Substitutions in a minibinder against QueH

The target is the epoxyqueuosine reductase QueH from Lactobacillales, possibly a single domain of the full protein. The site is a largely helical surface where nonpolar side chains lie among many charged ones.

Target sequence: MIDVENILEKMKPNQKINYDWVMQQMVKQWQASDIRPKILMHVCCAPCSTYTLEYLSQWADVTIYFANSNIHPKDEYYRREYVTQKFVHDFNKNTGYSVQFLSAPYEPNEFFKIVHGLEEEPEGGDRCKVCYDFRLDKTAEKAVELGFDYFGSALTISPHKNSQTINTIGIDVQKIYDTQYLPSDLKKNKGYQRSVEMCKDYDIYRQCYCGCIFGAKDQGINLLQIKKDAKAFMSDKDGKEEFPNIRFTFNGKSM

The starting binder has 84 residues: NKKEEILKKIFELLKKKVPEERAKKRLKRLKKEAEKPHITIESLEKARKKLEIMIKGIDKDSPVYKKYQFRIEILKLLEEYKKQ

Modelled complex:
């Protein structure tokens, strides 16, 4: 199985890296070797899952990992979790793929502990870097536990997130785990545009902030209104549409 | 030799977290990673120091502290391994 660092070692130090190109080279090597790897892909939400699944499902067996203890309030976390699960279900139905869905326990106190002292950092600064590491570490740990070939993150779909930063963190995380990081820059090659189109096609709820309380405060987001909207959304789903539980068995075993 | 002693220390740390057969597999992977030419002592030290800063204010009894301290200890031993 090809390692991202085997590709990077041929590049100049401090070179800005086209991680979309690197990912495509890895995909080409899988195809040349007639390999279909198992990938555990962290997602923050349904919108970031859309193009990610459309692209990767062609070449790999993808499992989505919803590990987002940064999201607040709790009601918004459950709304995003529900919408992501529903998207995966609808995507499989429409495409015939068998993308699987896993959710991590919601542990917001762990998030608050790891970002303590960084509350006043600007968006995209050290707080967000710690947040990326926290979520990528959880994903790598789960990937080892369940025997995935790769772990990665769909965070690179966002035009507002630095893909160099996210990929550097993923490469650092892989150094201590028995798994490999799949680099990406999913916003490139019209990936962001495609994600917007897919959100319309699948009628996907689009959030207005990253999910963390500190980002919400900076944007002036009314968290009480978010809580009310999320509760109303979830109440509207109760009893009207059977929500399939796709927290399924992995490799035939209950998760 | 010193490399073998360091690998034994890493193995003992891994056995505290996973069954012995998984610990052997993880050790082989970690050794292979440490031996890559672009993995330098400096790159390992930078990753470790970032984690040390990140956990500085966290309660040592918390699960998140213990998780990241384990990463720090593995990186320290990989730094030693690379120096040999």
């Amino acid at each position: 199985m090809i390692d991202v660092e085997n590709i990077l070692e041929k590049m100049k130090p401090n070179q800005k890296i086209n991680y979309d190109w690197v990912m495509q080279q890895m995909v080409k090597q899988w195809q040349a070797s007639d390999i279909r790897p198992k990938i555990l892909m962290h997602v923050c939400c349904a919108p970031c899952s859309t193009y990610t699944l459309e692209y990767l499902s062609q070449w790999a067996d993808v499992t989505i990992y919803f590990a987002n203890s940064n999201i607040h309030p709790k009601d918004e976390y459950y709304r995003r979790e529900y919408v992501t699960q529903k998207f995966v279900h609808d995507f499989n139905k429409n495409t015939g793929y068998s993308v699987q869905f896993l959710s991590a326990p919601y542990e917001p106190n762990e998030f608050f502990k790891i970002v303590h002292g960084l509350e006043e950092e600007p968006e995209g600064g050290d707080r967000c870097k710690v947040c990326y590491d926290f979520r990528l570490d959880k994903t790598a740990e789960k990937a080892v536990e369940l025997g995935f070939d790769y772990f990665g993150s769909a965070l690179t779909i966002s035009p507002h997130k630095n893909s160099q930063t996210i990929n550097t963190i993923g490469i650092d995380v892989q150094k201590i785990y028995d798994t490999q990081y799949l680099p990406s820059d999913l916003k490139k090659n019209k990936g962001y545009q495609r994600s917007v189109e897919m959100c319309k096609d699948y009628d996907i709820y689009r959030q207005c902030y990253c999910g963390c309380i500190f980002g919400a405060k900076d944007q002036g987001i009314n968290l009480l209104q978010i809580k009310k909207d999320a509760k109303a959304f979830m109440s509207d789903k109760d009893g009207k549409e059977e929500f399939p539980n796709i927290r399924f068995t992995f490799n035939g075993k209950s998760m | 030799n010193k490399k073998e002693e360091i690998l034994k220390k890493i193995f003992e740390l891994l056995k505290k977290k996973v069954p012995e057969e998984r610990a052997k597999k993880r050790l082989k992977r970690l050794k292979k990673e440490a031996e890559k030419p672009h993995i330098t002592i400096e790159s390992l030290e930078k990753a470790r120091k970032k984690l040390e800063i990140m956990i500085k204010g966290i309660d040592k009894d918390s699960p998140v502290y213990k998780k990241y301290q384990f990463r720090i200890e593995i990186l320290k031993l990989l730094e030693e391994y690379k120096k040999q």

At the start, the binder's second helix meets the target around Ile176 and Thr179, its third helix covers target Ile114 and Val130, and its fourth faces target Asp133, Asp137 and Glu141. All structures here are computed, and every statement about binding rests on a prediction for the interface, not on a measurement.

Trial 1, I58L/V64Q, ranks lower than the starting design. Binder Ile58, in a loop, rests against target Lys113 and Ile114, while Val64 in the fourth helix grazes the same patch. The variant cannot be placed reliably, so its contacts are unknown. Either the altered branching or the added polarity could disturb this partly nonpolar spot.

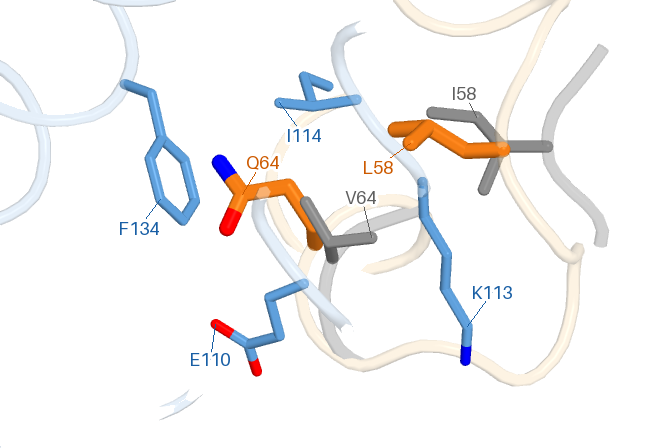
I58L/V64Q on the earlier pose near target Lys113, Ile114 and Phe134, with old side chains gray, new ones orange and target residues blue. Dashes in these pictures mark polar contacts in a single prediction; a bond that most other predictions lack is treated as absent in the text.

Trial 2, M54E/K67A, is predicted to destabilize the complex. Binder Met54 lies on target Ile114 and Val130, and binder Lys67 forms salt bridges with target Asp137 and Glu141. No dependable pose emerges. Glutamate would bring charge to a hydrophobic patch and alanine cannot form the bridges, so either could be responsible.

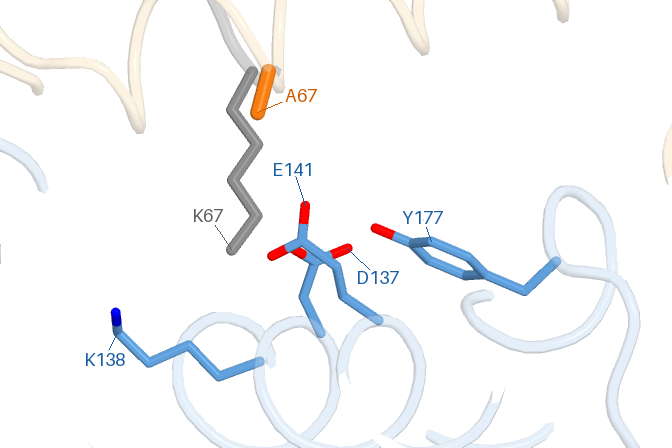
K67A on the earlier pose, with target Asp137, Lys138 and Glu141.

In trial 3, I53L ranks about level with the running best, which is retained. Ile53 in the binder's third helix has no persistent target contact, so exchanging it for an isomer plausibly matters little, although the variant's placement is uncertain.

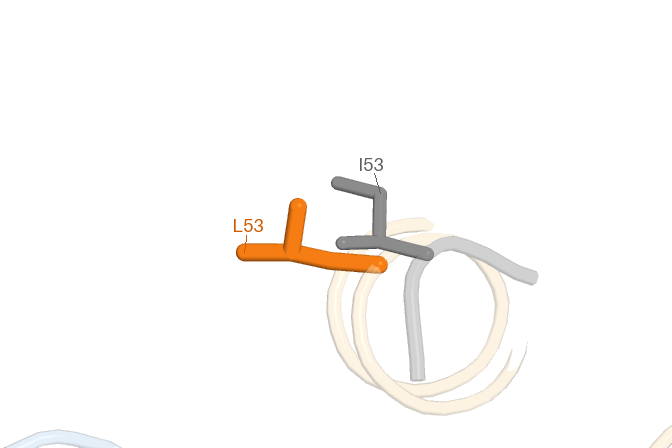
I53L, with no target residue near enough to be drawn.

Trial 4, K25R/R71V, is disfavored by the calculation. Binder Lys25 only brushes target Asp178, whereas binder Arg71 bridges to target Asp133 and Asp137 and leans on Ile176. The new pose is unresolved. Losing the charge and reach of Arg71 seems the likelier cause, but the pair does not isolate it.

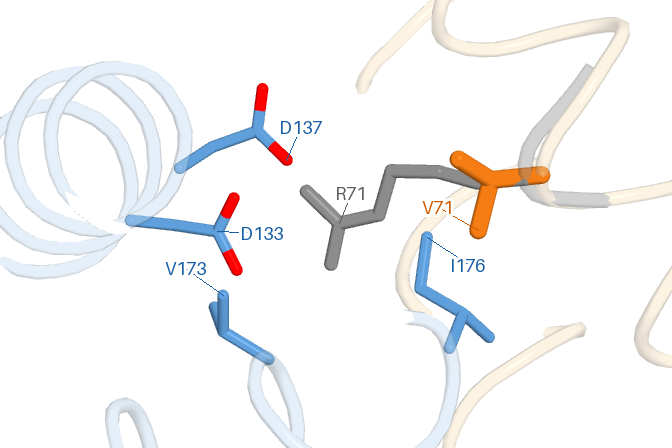
R71V on the earlier pose, with target Asp133, Asp137, Val173 and Ile176.

Trial 5, S43W, scores below the running best. Ser43 in the binder's third helix makes no lasting contact with the target, and the tryptophan variant has no trustworthy pose. The contacts do not explain this result.

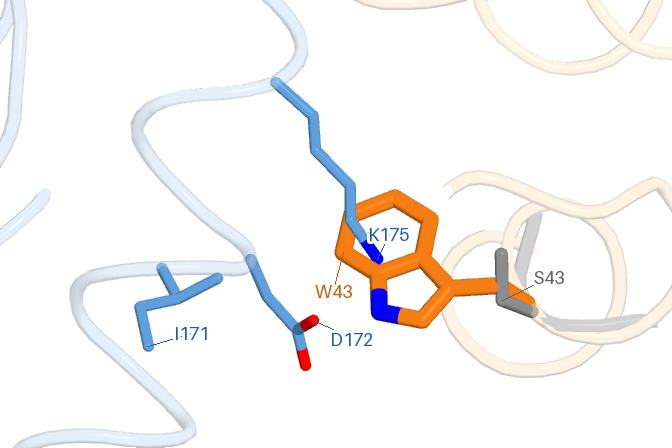
S43W on the earlier pose, with target Ile171, Asp172 and Lys175.

In trial 6, I58L/I74M is predicted to diminish binding. Binder Ile58 again gives up its place against target Lys113 and Ile114 to leucine, while Ile74 in the fourth helix only skims target Ile176. The variant's position is unclear. Both pairs containing I58L rank lower, which casts suspicion on it without separating it from its partners.

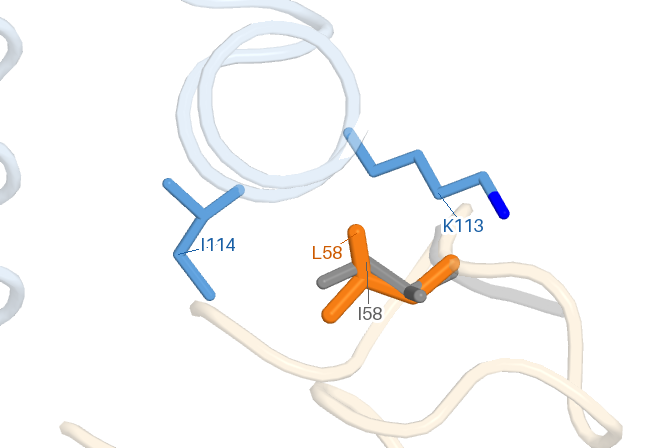
I58L on the earlier pose, with target Lys113 and Ile114.

Trial 7, R26I, is predicted to boost binding greatly and becomes the running best. Arg26 in the binder's second helix donates a hydrogen bond to the backbone of target Ile176. Ile26 instead nestles against target Ile176, Tyr177 and Asp178. Binder Arg29 loses its salt bridge to target Asp3 but gains hydrogen bonds to the backbone of Gln174 and Lys175, and binder Lys36 reaches target Glu9. A compact hydrophobic side chain probably seats this helix better than a long, flexible, charged one.

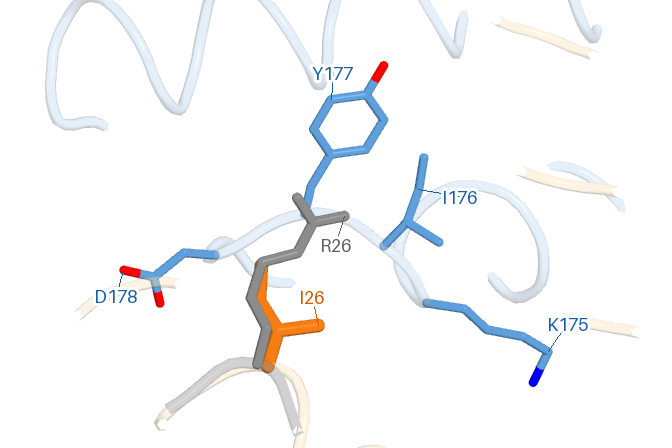
R26I, with the old binder laid onto the new pose beside target Ile176, Tyr177 and Asp178.

Trial 8, R29Y/R71K, ranks far lower than the new running best. Binder Arg29 hydrogen bonds to the backbone of target Gln174, Lys175, Tyr177 and Thr179, a network that a tyrosine hydroxyl could hardly reproduce. Lysine keeps the charge of binder Arg71 but lacks the broad guanidinium group that pairs with target Asp133 and Asp137. With no reliable pose, the loss cannot be divided between them.

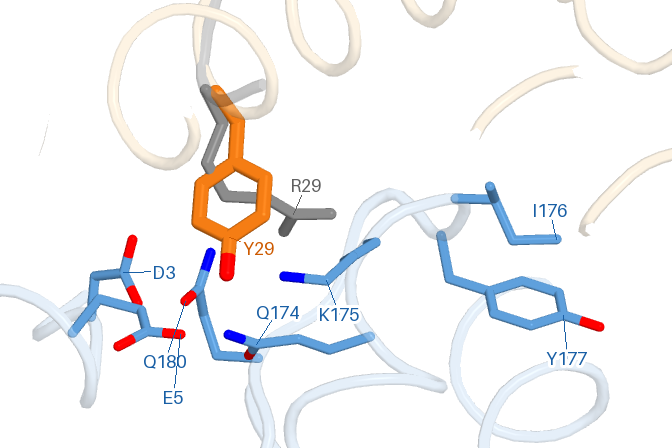
R29Y on the earlier pose, with target Gln174, Lys175, Ile176 and Tyr177.

In trial 9, V64D is strongly disfavored. Binder Val64 sits against target Ile114 in the running best, and the aspartate variant cannot be positioned with confidence. In this background, trading a hydrophobic contact for a charge may be costly.

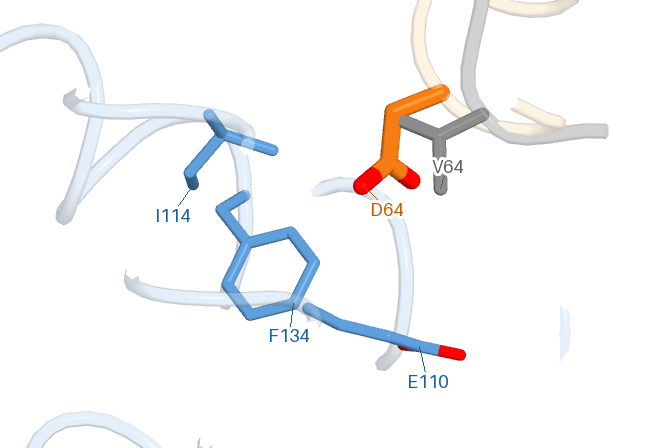
V64D, with target Glu110, Ile114 and Phe134.

Trial 10, K50R/F70Y, scores above the running best, and both substitutions are carried forward. Lys50 in the binder's third helix has no stable contact, but Arg50 forms salt bridges with target Asp133 and Asp172 and lies along Lys129 and Ile169. Binder Tyr70 touches target Ile176 just as Phe70 does. Binder Ala47, Ile53 and Met54 pick up target Asp172, Leu118 and Phe134, respectively, while binder Arg22, Lys25 and His38 lose contacts. The new bridges suggest that Arg50 drives the gain, though neither substitution is tested alone.

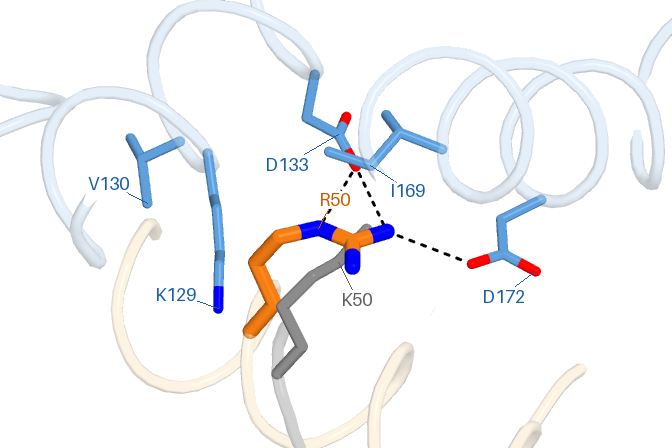
K50R, with target Lys129, Asp133, Ile169 and Asp172.

Trial 11, Y68F/R71S, is predicted to destabilize the complex severely. Binder Tyr68 rests on target Ile114, which phenylalanine could in principle also do. Serine, however, is too short and lacks the charge to replace binder Arg71 against target Asp133, Asp137, Val173 and Ile176. The pose is indeterminate, so blaming position 71 remains an inference.

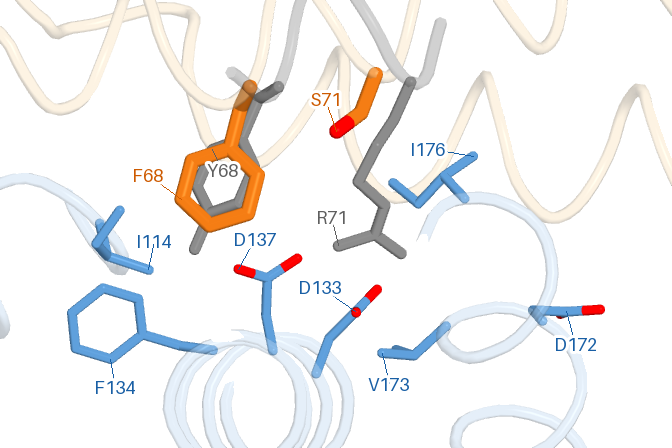
Y68F/R71S, with target Ile114, Asp133, Asp137 and Ile176.

In trial 12, K25P leaves predicted binding essentially unchanged and is not kept. Lys25 in the binder's second helix has only a glancing contact with target Asp178, and Pro25 has no consistent one. Proline often disrupts helices, but here there seems to be little interface to lose.

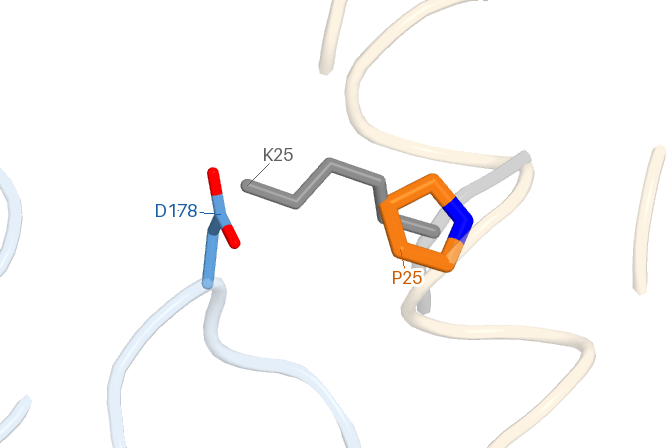
K25P, with target Asp178.

Trial 13, E33K, scores far below the running best. Glu33 in the binder's second helix hydrogen bonds to target Gln174 and forms a salt bridge with Lys175, despite lying near the acidic Asp3 and Glu5. Lys33 instead bonds to the backbone of target Gln174, Tyr177 and Thr179, and the pose shifts. Binder Ile26 loses target Tyr177 and Asp178, and binder Arg22 loses its bridge to Asp178. The new contacts, including binder Leu30 on target Ile176, apparently do not repay the displacement.

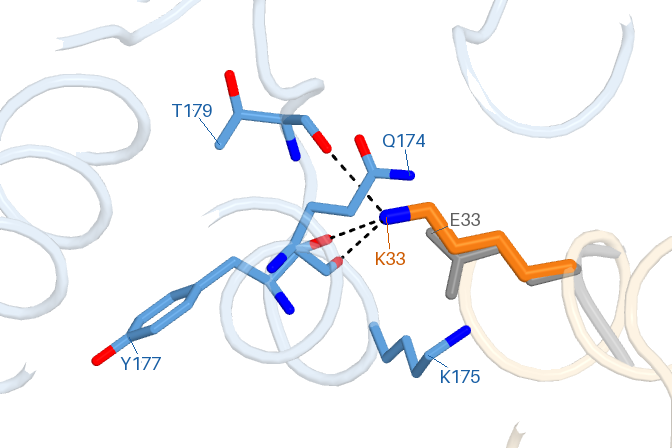
E33K, with the old binder laid onto the new pose beside target Gln174, Lys175, Tyr177 and Thr179.

Trial 14, R71E, is predicted to diminish binding sharply. Binder Glu71 still touches target Ile176 and gains a hydrogen bond to Tyr177, but the bridges to Asp133 and Asp137 vanish, leaving its negative charge near Asp137. Binder Glu33 also loses its bridge to target Lys175, and binder Tyr70 leaves Ile176. The acidic patch appears to need an opposite charge.

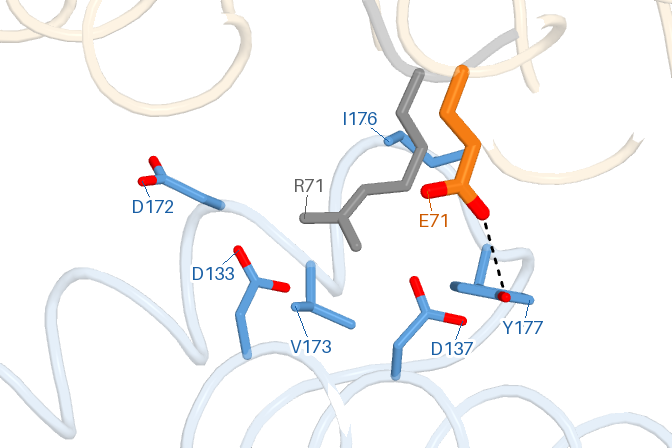
R71E, with target Asp133, Asp137, Ile176 and Tyr177.

In trial 15, R71L ranks much lower. Binder Leu71 keeps the contact with target Ile176 but offers nothing to Asp133 or Asp137. The bridge from binder Glu33 to target Lys175 is lost again, as is the contact of binder Ile53 with Leu118. Since a neutral side chain also fares badly, repulsion alone is unlikely to explain the glutamate result, and the arginine's salt bridges themselves seem important.

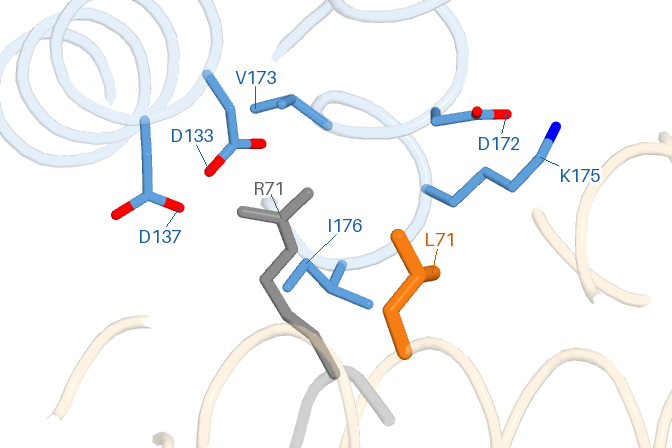
R71L, with target Asp133, Asp137, Val173 and Ile176.

Trial 16, K67F, is heavily disfavored by the calculation. Lys67 in the binder's fourth helix pairs with target Asp137 and Glu141, and the phenylalanine variant has no well-defined pose. An aromatic ring cannot make those salt bridges, a shortcoming it shares with the earlier alanine.

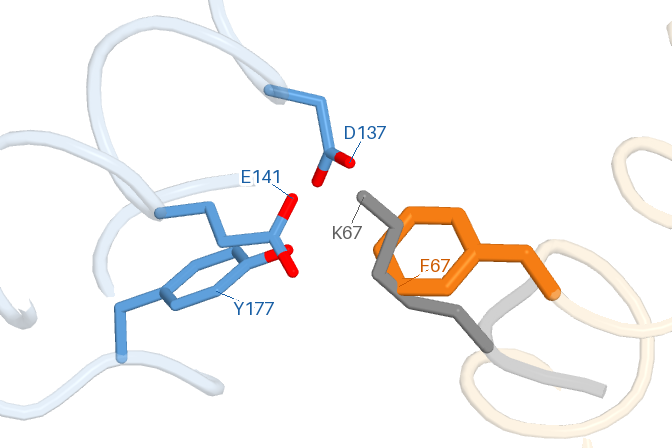
K67F, with target Asp137, Glu141 and Tyr177.

Trial 17, V64D, is predicted to stabilize the complex and is kept. Binder Val64 now only grazes target Glu110 and Ile114. Asp64 forms a salt bridge with target Lys138, although it lies near the like-charged Glu110, and binder Lys67 also comes near Lys138. The same substitution ranks far lower in trial 9, before K50R/F70Y. Perhaps valine now has less contact to give up, and the added bridges hold the binder where aspartate can reach Lys138.

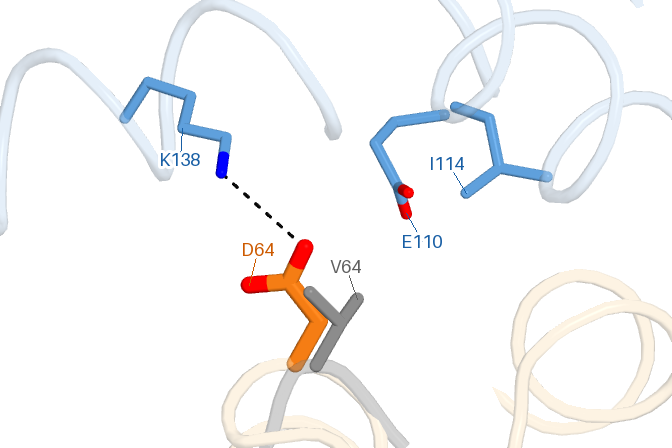
V64D, with target Glu110, Ile114 and Lys138.

The best design overall carries R26I/K50R/V64D/F70Y and ranks far higher than the start, with a confidently predicted interface: NKKEEILKKIFELLKKKVPEERAKKILKRLKKEAEKPHITIESLEKARKRLEIMIKGIDKDSPDYKKYQYRIEILKLLEEYKKQ

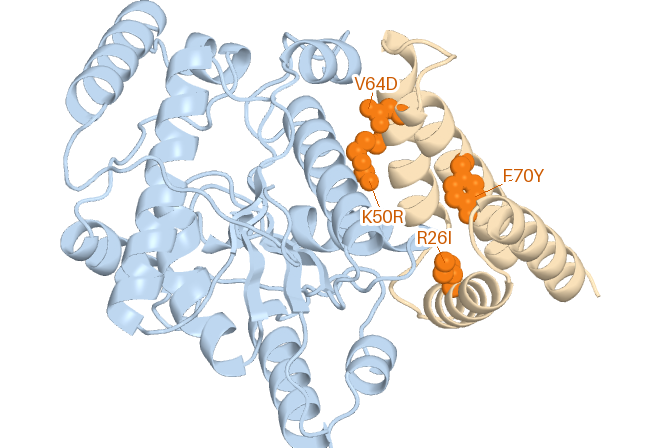
The final complex, with the target pale blue, the binder pale orange and side chains that differ from the start as orange spheres.

The predictions favor a binder that meets the target's acidic residues with long, positive side chains. The clearest cases are binder Arg71 against target Asp133 and Asp137, and binder Lys67 against Asp137 and Glu141. Arg50 against Asp133 and Asp172 fits the pattern, though its evidence comes from a pair.

Along target residues 174 to 179, the calculation favors a compact hydrophobic residue at binder position 26 and an acidic one at 33, facing Lys175. Binder Arg29 supplies backbone hydrogen bonds there, while binder Met54, Ile58 and Tyr68 cover the nonpolar patch around target Ile114. These appear worth preserving, although each is changed only alongside another substitution.

The changes to avoid, by these predictions, are removing or reversing the charge at binder position 71, placing an aromatic ring at 67, making 33 positive and putting tryptophan at 43. Aspartate at 64 is favored only with Arg50 and Tyr70 present, so a substitution at the edge of this interface is best judged in the design that will carry it.